# Fitting a nanobody to 2'-deoxynucleoside 5'-phosphate N-hydrolase 1

This site on 2'-deoxynucleoside 5'-phosphate N-hydrolase 1 posed a problem of mixed chemistry. Aromatic rings and aliphatic side chains lay among charged and polar groups, spread over loops, strands and helices. A binder had to cover the greasy parts without leaving the polar ones short of partners. All structures and binding changes described here were computed, and none was seen in an experiment.

Target sequence: MKMIYMNIYIAHSTEFDYKKELYDLIRQSGFNLEHKFILPHENSDEKFSSKEFFKNGCDLVIAEISYASTGMGIELGWANMFDIPIVCIYKKGSVLSRSLEEVCGEMIEYDNDIENVINKLLVNF

Starting nanobody: QVQLVESGGGLVQVGGSLRLSCVVSGSISDKDNIGWYRQAPGKRREMVADIIAGIFILYAGSVKGRFTISRDNAKKTSYLQMNNVKPEDTGVYYCRLFPRDGYWGQGTQVTVSS

Folding the sequences together gives this model.
């Protein structure tokens, strides 16, 4: 089955080793080139202009919500107001804010299998 | 049917400049993503610069401030202006068009000599 190509924004807290635990995983995955993954802190110290991207270029937000983040919360609010689909993923055992239910169209728990979870959500989307 | 043809590669001295072109044949949208990737021997193909949804420009950190991506929609052509090149810029440069299943050109070799 052929997946529809998407521009996908990866929203996340900066309070964990996201380059190792999230970015490297995506870049080494089999699905890395089947979609355009926007990794906002990958290539620059400059903040990516996510609000403008959500307004006119983003097809999907995947949010790693295991760690609280004011910046991520603002971004998810923007994406929600622009009607961008949001799929939230979180580590097993995380304590999550109830306000996230208002913006996450789907919430998916992962353990040590985040690559498999991301692949499955992309196939089903 | 879409085809991508890269050109403009060659030998360039450290600190020099080179301009790559990618001509797209076939039907494309102004909203299609078009970008440049490169591959050095023994390394994975990496993003160099992208134009996303026709308006958002991304650069790899290693080239920001030195390279400029642009497009001419009337000519169906993307350009990569490479300035102040470094030895680590050596590799095969590929143009890629999304969403057409990640269509790639055949690549153009850039070799930076000291």
């Amino acid at each position: 089955m052929k997946m529809i190509y998407m521009n996908i924004y990866i929203a996340h807290s900066t309070e964990f080793d996201y380059k190792k635990e999230l970015y490297d995983l995506i870049r080494q995955s089999g699905f890395n080139l089947e979609h355009k993954f926007i990794l906002p802190h990958e290539n620059s110290d400059e903040k990516f202009s996510s609000k403008e991207f959500f307004k006119n270029g983003c097809d999907l937000v995947i949010a790693e919500i295991s760690y609280a983040s004011t910046g991520m919360g603002i971004e998810l609010g923007w994406a929600n107001m622009f009607d961008i689909p949001i799929v939230c993923i979180y580590k097993k055992g995380s304590v999550l804010s109830r306000s996230l239910e208002e913006v996450c169209g789907e919430m998916i728990e992962y353990d040590n299998d985040i690559e498999n979870v991301i692949n499955k959500l992309l196939v089903n989307f | 049917q879409v085809q991508l043809v890269e050109s403009g590669g060659g030998l360039v001295q450290v600190g020099g400049s080179l301009r790559l072109s990618c001509v797209v044949s076939g039907s494309i949208s102004d909203k299609d993503n078009i970008g440049w990737y490169r591959q050095a021997p023994g390394k994975r193909r990496e993003m160099v610069a992208d134009i996303i949804a026709g308006i958002f420009i991304l650069y790899a950190g290693s080239v920001k401030g030195r390279f400029t991506i642009s497009r001419d929609n009337a000519k169906k052509t993307s350009y990569l202006q490479m300035n102040n090149v470094k030895p680590e810029d050596t590799g095969v440069y590929y143009c890629r068009l999304f969403p057409r299943d990640g269509y790639w050109g055949q690549g153009t070799q850039v070799t930076v000599s000291s």

Residues are numbered sequentially along each chain, without an antibody numbering scheme. Each mutant was made from, and compared with, the best design so far, called the parent sequence.

At the start, the binder's Asn33 in CDR1 hydrogen-bonded to target Tyr5 and Asn7. In CDR2, Asp50 formed a salt bridge with target Lys36, Ile52 lay against the same lysine, and Phe56 and Leu58 met an aromatic patch containing target Phe48 and Phe53. CDR3 reached target Tyr5 and Leu33.

## CDR2 and the aromatic patch

Phe56Met on the target: probable impairment. The binder's Phe56 had rested against target Glu52 and Phe53, both in a helix, and with methionine the complex could not be modelled reliably. A flexible chain may have been a poor substitute for a flat ring in this parent sequence, which stayed in place.

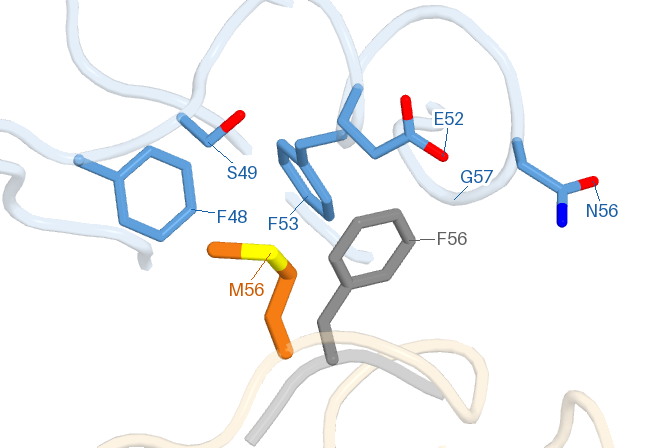
Phe56Met near target Phe48, Glu52 and Phe53, with the old side chain in gray, the new one in orange and target residues in blue. Throughout, dashed lines are the polar contacts of just the one model drawn; the text counts only contacts that most of the models share.

If Ile52Met/Phe56Gly/Phe98Ile were made, binding to the target would probably be compromised. The original residues had covered target Lys36, the Glu52 and Phe53 pair, and Tyr5, respectively, and the mutant had no dependable binding position. Losing aromatic rings from both CDR2 and CDR3 was a plausible cause, but no single edit could be blamed.

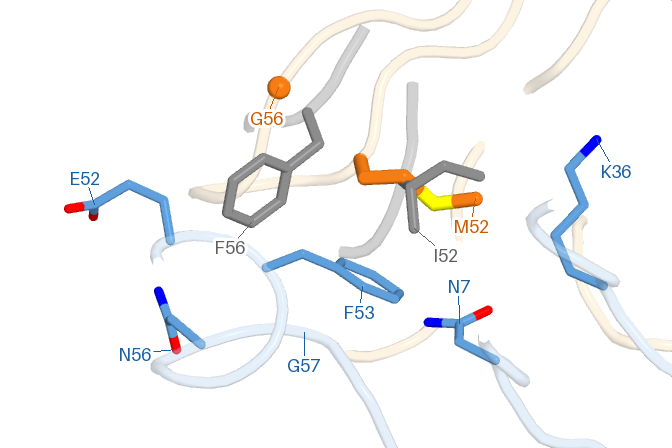
Ile52Met and Phe56Gly near target Lys36, Glu52 and Phe53, with the mutant laid onto the parent's pose.

Put simply, Lys31Gln/Ile55Ala/Phe56Asn was predicted to make the binder stick less tightly. Its Lys31 and Ile55 had only grazed target Asn56, so the most substantial contact at stake was that of Phe56. A small polar amide would be expected to cover target Phe53 poorly, although the combined edits and an uncertain pose left this an inference. The starting design remained the parent sequence.

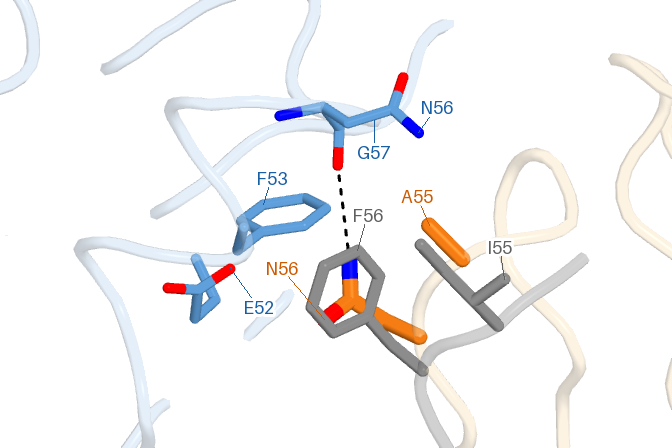
Phe56Asn and Ile55Ala beside target Glu52, Phe53 and Asn56.

## CDR3 and the edge of CDR1

Gly102Asn on the target: probable improvement. Glycine at this CDR3 position had made no lasting contact, whereas asparagine lay against target Tyr5 and hydrogen-bonded to the backbone of Glu34. A short amide seemed well suited to a spot where a ring adjoined an accessible backbone. Elsewhere, the binder's Tyr37 gained contact with target Leu33, Phe98 with Lys36, and Pro99 with Met6. This mutant became the parent sequence.

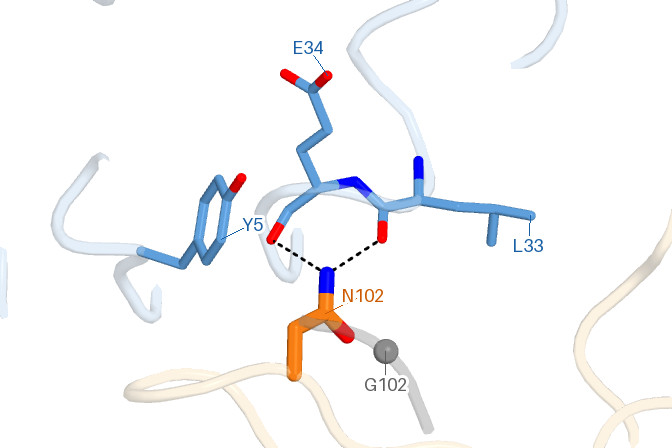
Gly102Asn beside target Tyr5, Leu33 and Glu34.

If Lys31Ala were made, binding would probably be weakened. Neither side chain touched the target consistently, so direct contacts did not explain the result. Farther away, the binder's Pro99 lost contact with target Met6 and Asn7, and Lys64 with Glu46, while Asp50 gained packing on Lys36. The effect may have been indirect, and Lys31 was kept.

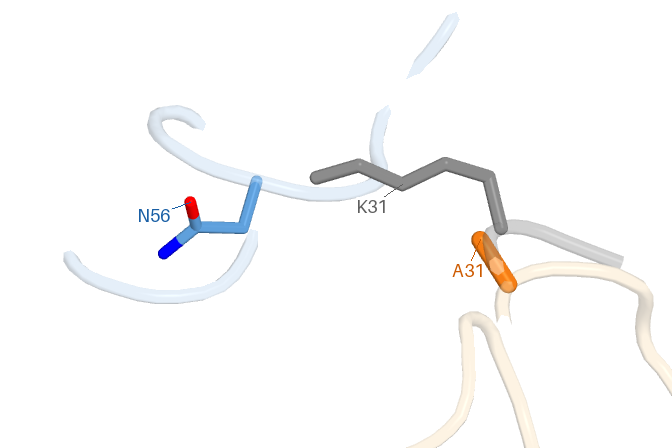
Lys31Ala near target Asn56.

Put simply, Pro99Ser was expected to leave the binder sticking much as before. Proline had nestled against target Tyr5, Met6 and Asn7, while serine only brushed Tyr5 and Met6. The binder's Asn102 also lost its bond to Glu34, but Arg100 gained a backbone-to-backbone hydrogen bond with target Tyr5, which may have offset the losses. With no clear gain, proline stayed.

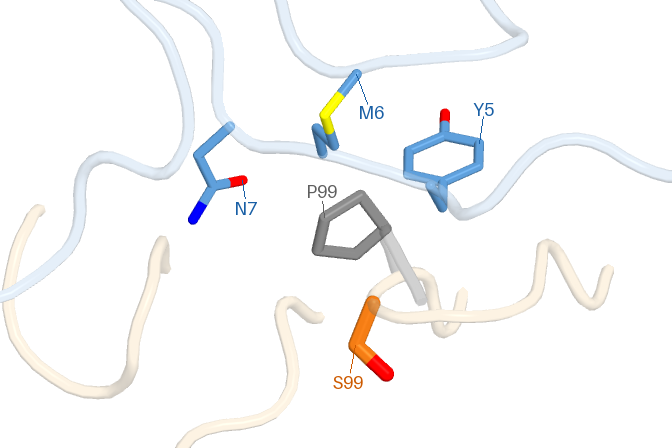
Pro99Ser against target Tyr5, Met6 and Asn7.

## Hydrophobic contacts in CDR2 and CDR3

Ile52Leu/Phe56Leu/Pro99Leu on the target: probable severe impairment. The replaced residues had contacted target Lys36, the helix bearing Phe53, and the stretch from Tyr5 to Asn7. No convincing complex emerged, and the mutant was dropped. All the new side chains were hydrophobic, which suggested that shape mattered too, though their separate effects were unknown.

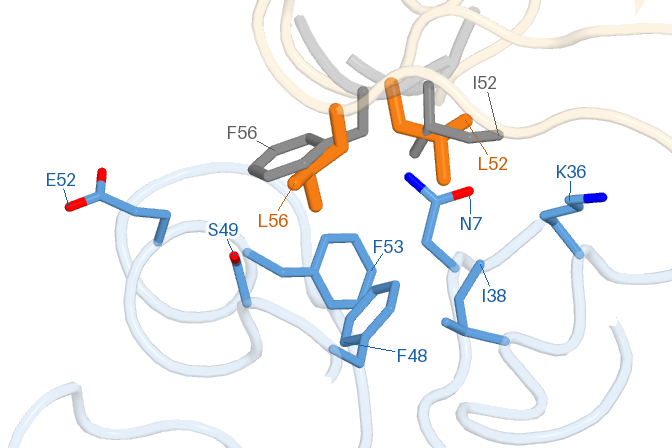
Phe56Leu and Ile52Leu near target Lys36, Ile38, Phe48 and Phe53.

If Ile52Val were made, binding would probably be about the same. Valine preserved the binder's contact with target Lys36 and also reached Ile38, so a smaller beta-branched residue apparently sufficed on this strand. The binder's Asp50, Phe56 and Phe98 gained packing, while Pro99 lost target Asn7 and Asn102 lost its bond to Glu34. The parent sequence kept isoleucine.

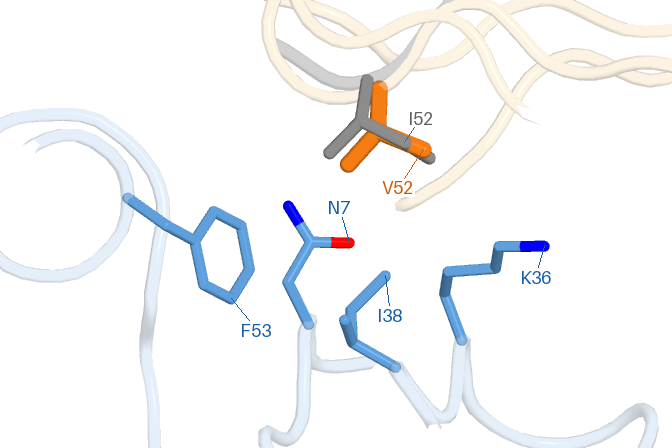
Ile52Val beside target Lys36 and Ile38.

Put simply, Phe98Ile was predicted to loosen the binder's hold. In this parent sequence Phe98 had lain against target Lys36, and with isoleucine the binder could not be placed with confidence. A shorter side chain that branches near the backbone may have lacked the reach for that contact. The edit was not kept.

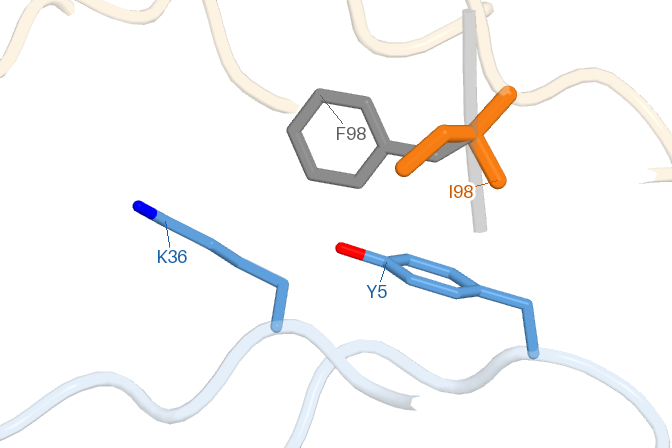
Phe98Ile near target Tyr5 and Lys36.

## CDR3 along the target's loops

Asn102Trp on the target: probable severe impairment. The edit removed the binder's amide that had touched target Tyr5 and bonded to the Glu34 backbone, and the modelled pose became unreliable. Since asparagine had also outperformed glycine, the position seemed to favor a modest polar side chain, with an indole probably too bulky. Asn102 stayed.

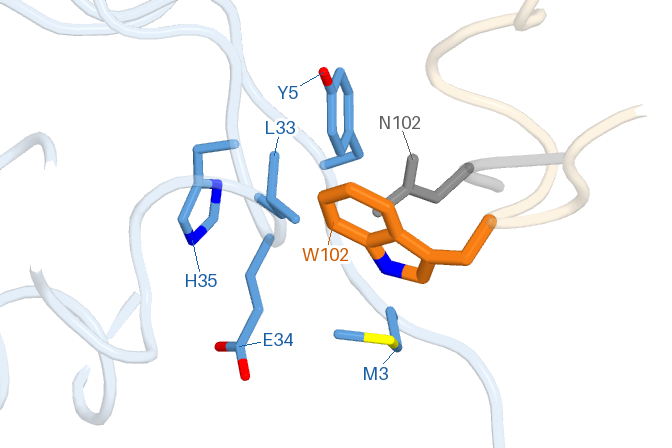
Asn102Trp among target Tyr5, Leu33, Glu34 and His35.

If Pro99Ile were made, binding would probably be badly compromised. The binder's proline had fitted against target Tyr5, Met6 and Asn7, and isoleucine gave no trustworthy pose. Because serine had been tolerated, loss of the proline ring alone was an unlikely explanation. Crowding by a larger, branched side chain fitted better, and agreed with the earlier mutant containing Pro99Leu. Proline was retained.

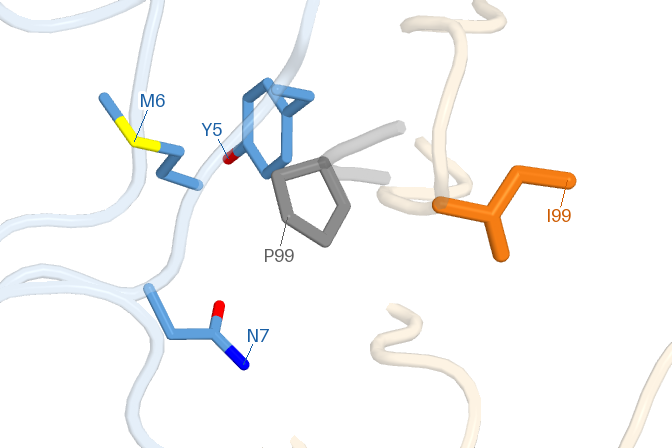
Pro99Ile against target Tyr5, Met6 and Asn7.

## Around the target's Lys36 and Phe48

Put simply, Leu58Val was predicted to make the binder stick far less tightly. Leucine in CDR2 had reached target Phe48, while the valine mutant yielded no clear binding arrangement and was discarded. Valine is shorter and branches closer to the backbone, and either feature could have spoiled the fit.

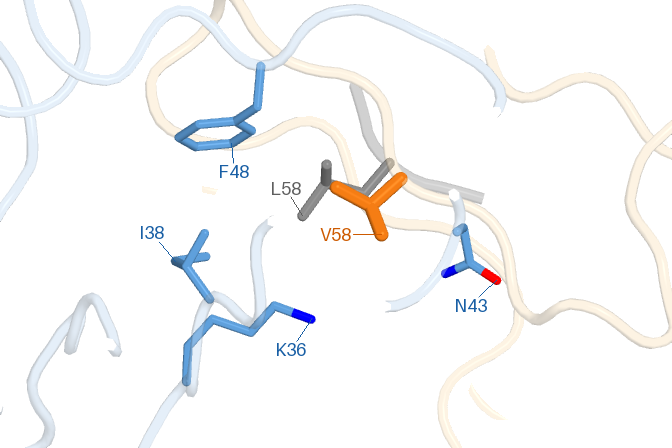
Leu58Val near target Lys36, Ile38 and Phe48.

Leu58Glu/Phe98Met/Asp101Glu on the target: probable improvement. The binder's Glu58 traded the Phe48 contact for a salt bridge with target Lys36, despite coming close to the like charge of Glu42. Met98 spread across target Tyr5, His35 and Lys36, where phenylalanine had met only the lysine. Glu101 merely skimmed Tyr5, lacking the salt bridge that aspartate had made with target Lys2. The binder's Asp50 gained packing on Lys36, and Pro99 lost its packing on Tyr5, Met6 and Asn7.

Lysine offers a charged tip and a hydrocarbon stem, and this mutant engaged both, which may have outweighed the losses. No edit could be credited alone, and all three entered the parent sequence.

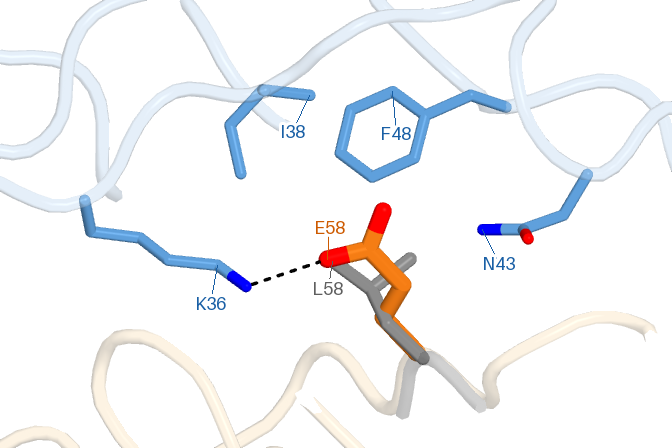
Leu58Glu near target Lys36, Ile38, Asn43 and Phe48.

If Phe56Met were made in this new parent sequence, binding would probably be essentially untouched. Methionine kept the contacts with target Glu52 and Phe53 and added Phe48 and Ser49. The binder's Ile55 gained Glu52, while Arg96 lost packing on Leu33. The same edit had been predicted to harm the starting design, so a better-anchored interface may have depended less on the ring. Phenylalanine stayed.

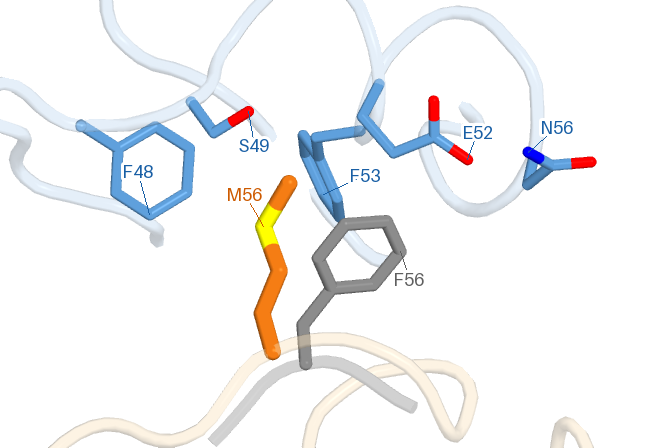
Phe56Met against target Phe48, Ser49, Glu52 and Phe53.

## CDR3 beside the target's Tyr5

Put simply, Arg100Gly was predicted to make the binder stick much more tightly. Arginine had made only glancing contact with target Met3, Ile4 and Tyr5, whereas glycine formed a backbone-to-backbone hydrogen bond with Tyr5. The binder's Arg96 gained a bond to the His35 backbone and Pro99 regained Met6, although Asp50 and Arg96 lost packing on Lys36 and Leu33, respectively.

Arginine had made the same Tyr5 bond in the Pro99Ser mutant, so glycine was not essential for it. More likely, shedding a large, little-used side chain and freeing the backbone helped the loop settle. This mutant became the parent sequence.

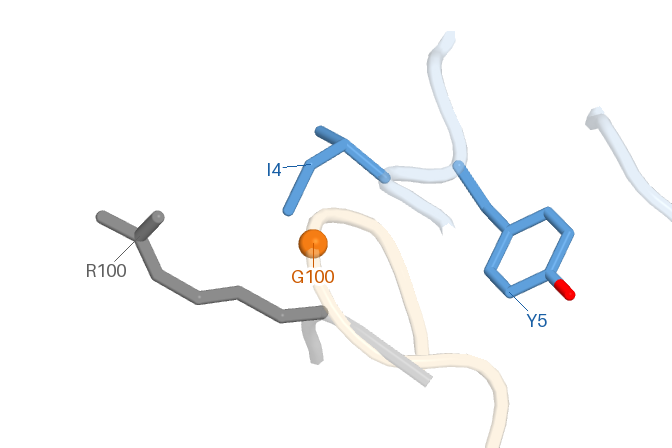
Arg100Gly beside target Ile4 and Tyr5.

Met98Trp on the target: probable severe impairment. The binder's methionine had contacted target Tyr5, Met6, His35 and Lys36, but tryptophan kept only Lys36. Arg96 and Asn102 lost their hydrogen bonds to the target backbone at His35 and Leu33, and framework Arg45 lost Leu33. A new salt bridge from the binder's Lys64 to target Asp45 evidently did not compensate. The large, rigid indole probably displaced CDR3, and the edit was rejected.

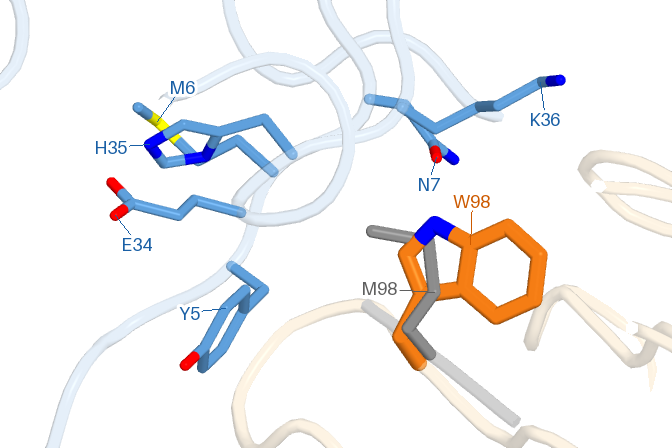
Met98Trp among target Tyr5, Met6, His35 and Lys36.

## The assembled interface

The best design carried Leu58Glu/Phe98Met/Arg100Gly/Asp101Glu/Gly102Asn. It was predicted to bind far better than the starting nanobody, with a confidently modelled interface.

Final sequence: QVQLVESGGGLVQVGGSLRLSCVVSGSISDKDNIGWYRQAPGKRREMVADIIAGIFIEYAGSVKGRFTISRDNAKKTSYLQMNNVKPEDTGVYYCRLMPGENYWGQGTQVTVSS

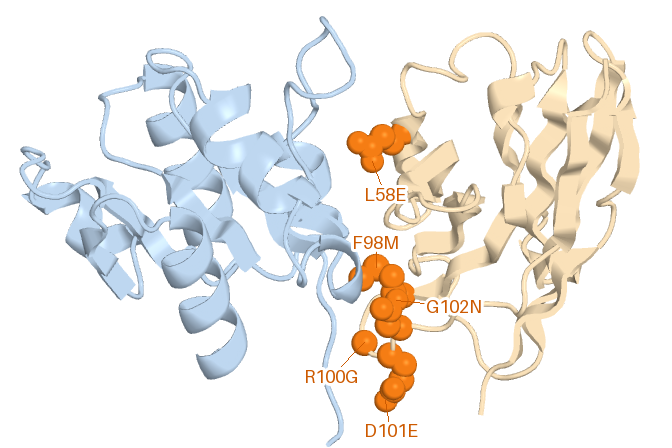
The whole final complex, with the target in pale blue, the binder in pale orange and the side chains that differ from the start as orange spheres.

The predictions favored a binder that surrounded target Lys36, with acidic Asp50 and Glu58 meeting its charge and Ile52 and Met98 packing against it. Valine also served at binder position 52. Phe56 covered the target's Phe48, Glu52 and Phe53, with methionine an equal only in a later parent sequence. Framework Tyr37 and Arg45 covered target Leu33, and Asn33 in CDR1 bonded to Asn7.

In CDR3, the predictions favored close approach to the target's backbone: Gly100 bonded to Tyr5, Asn102 to Leu33, and Arg96 to Leu33 and His35. This went with a long, flexible hydrophobic residue at 98, a compact one at 99 and an acid at 101, where glutamate reached target Lys2 in the final model. They disfavored tryptophan at binder positions 98 and 102, beta-branched replacements at 58, 98 and 99, a bulky arginine at 100, and trimming Lys31 to alanine, even though that lysine made no steady contact.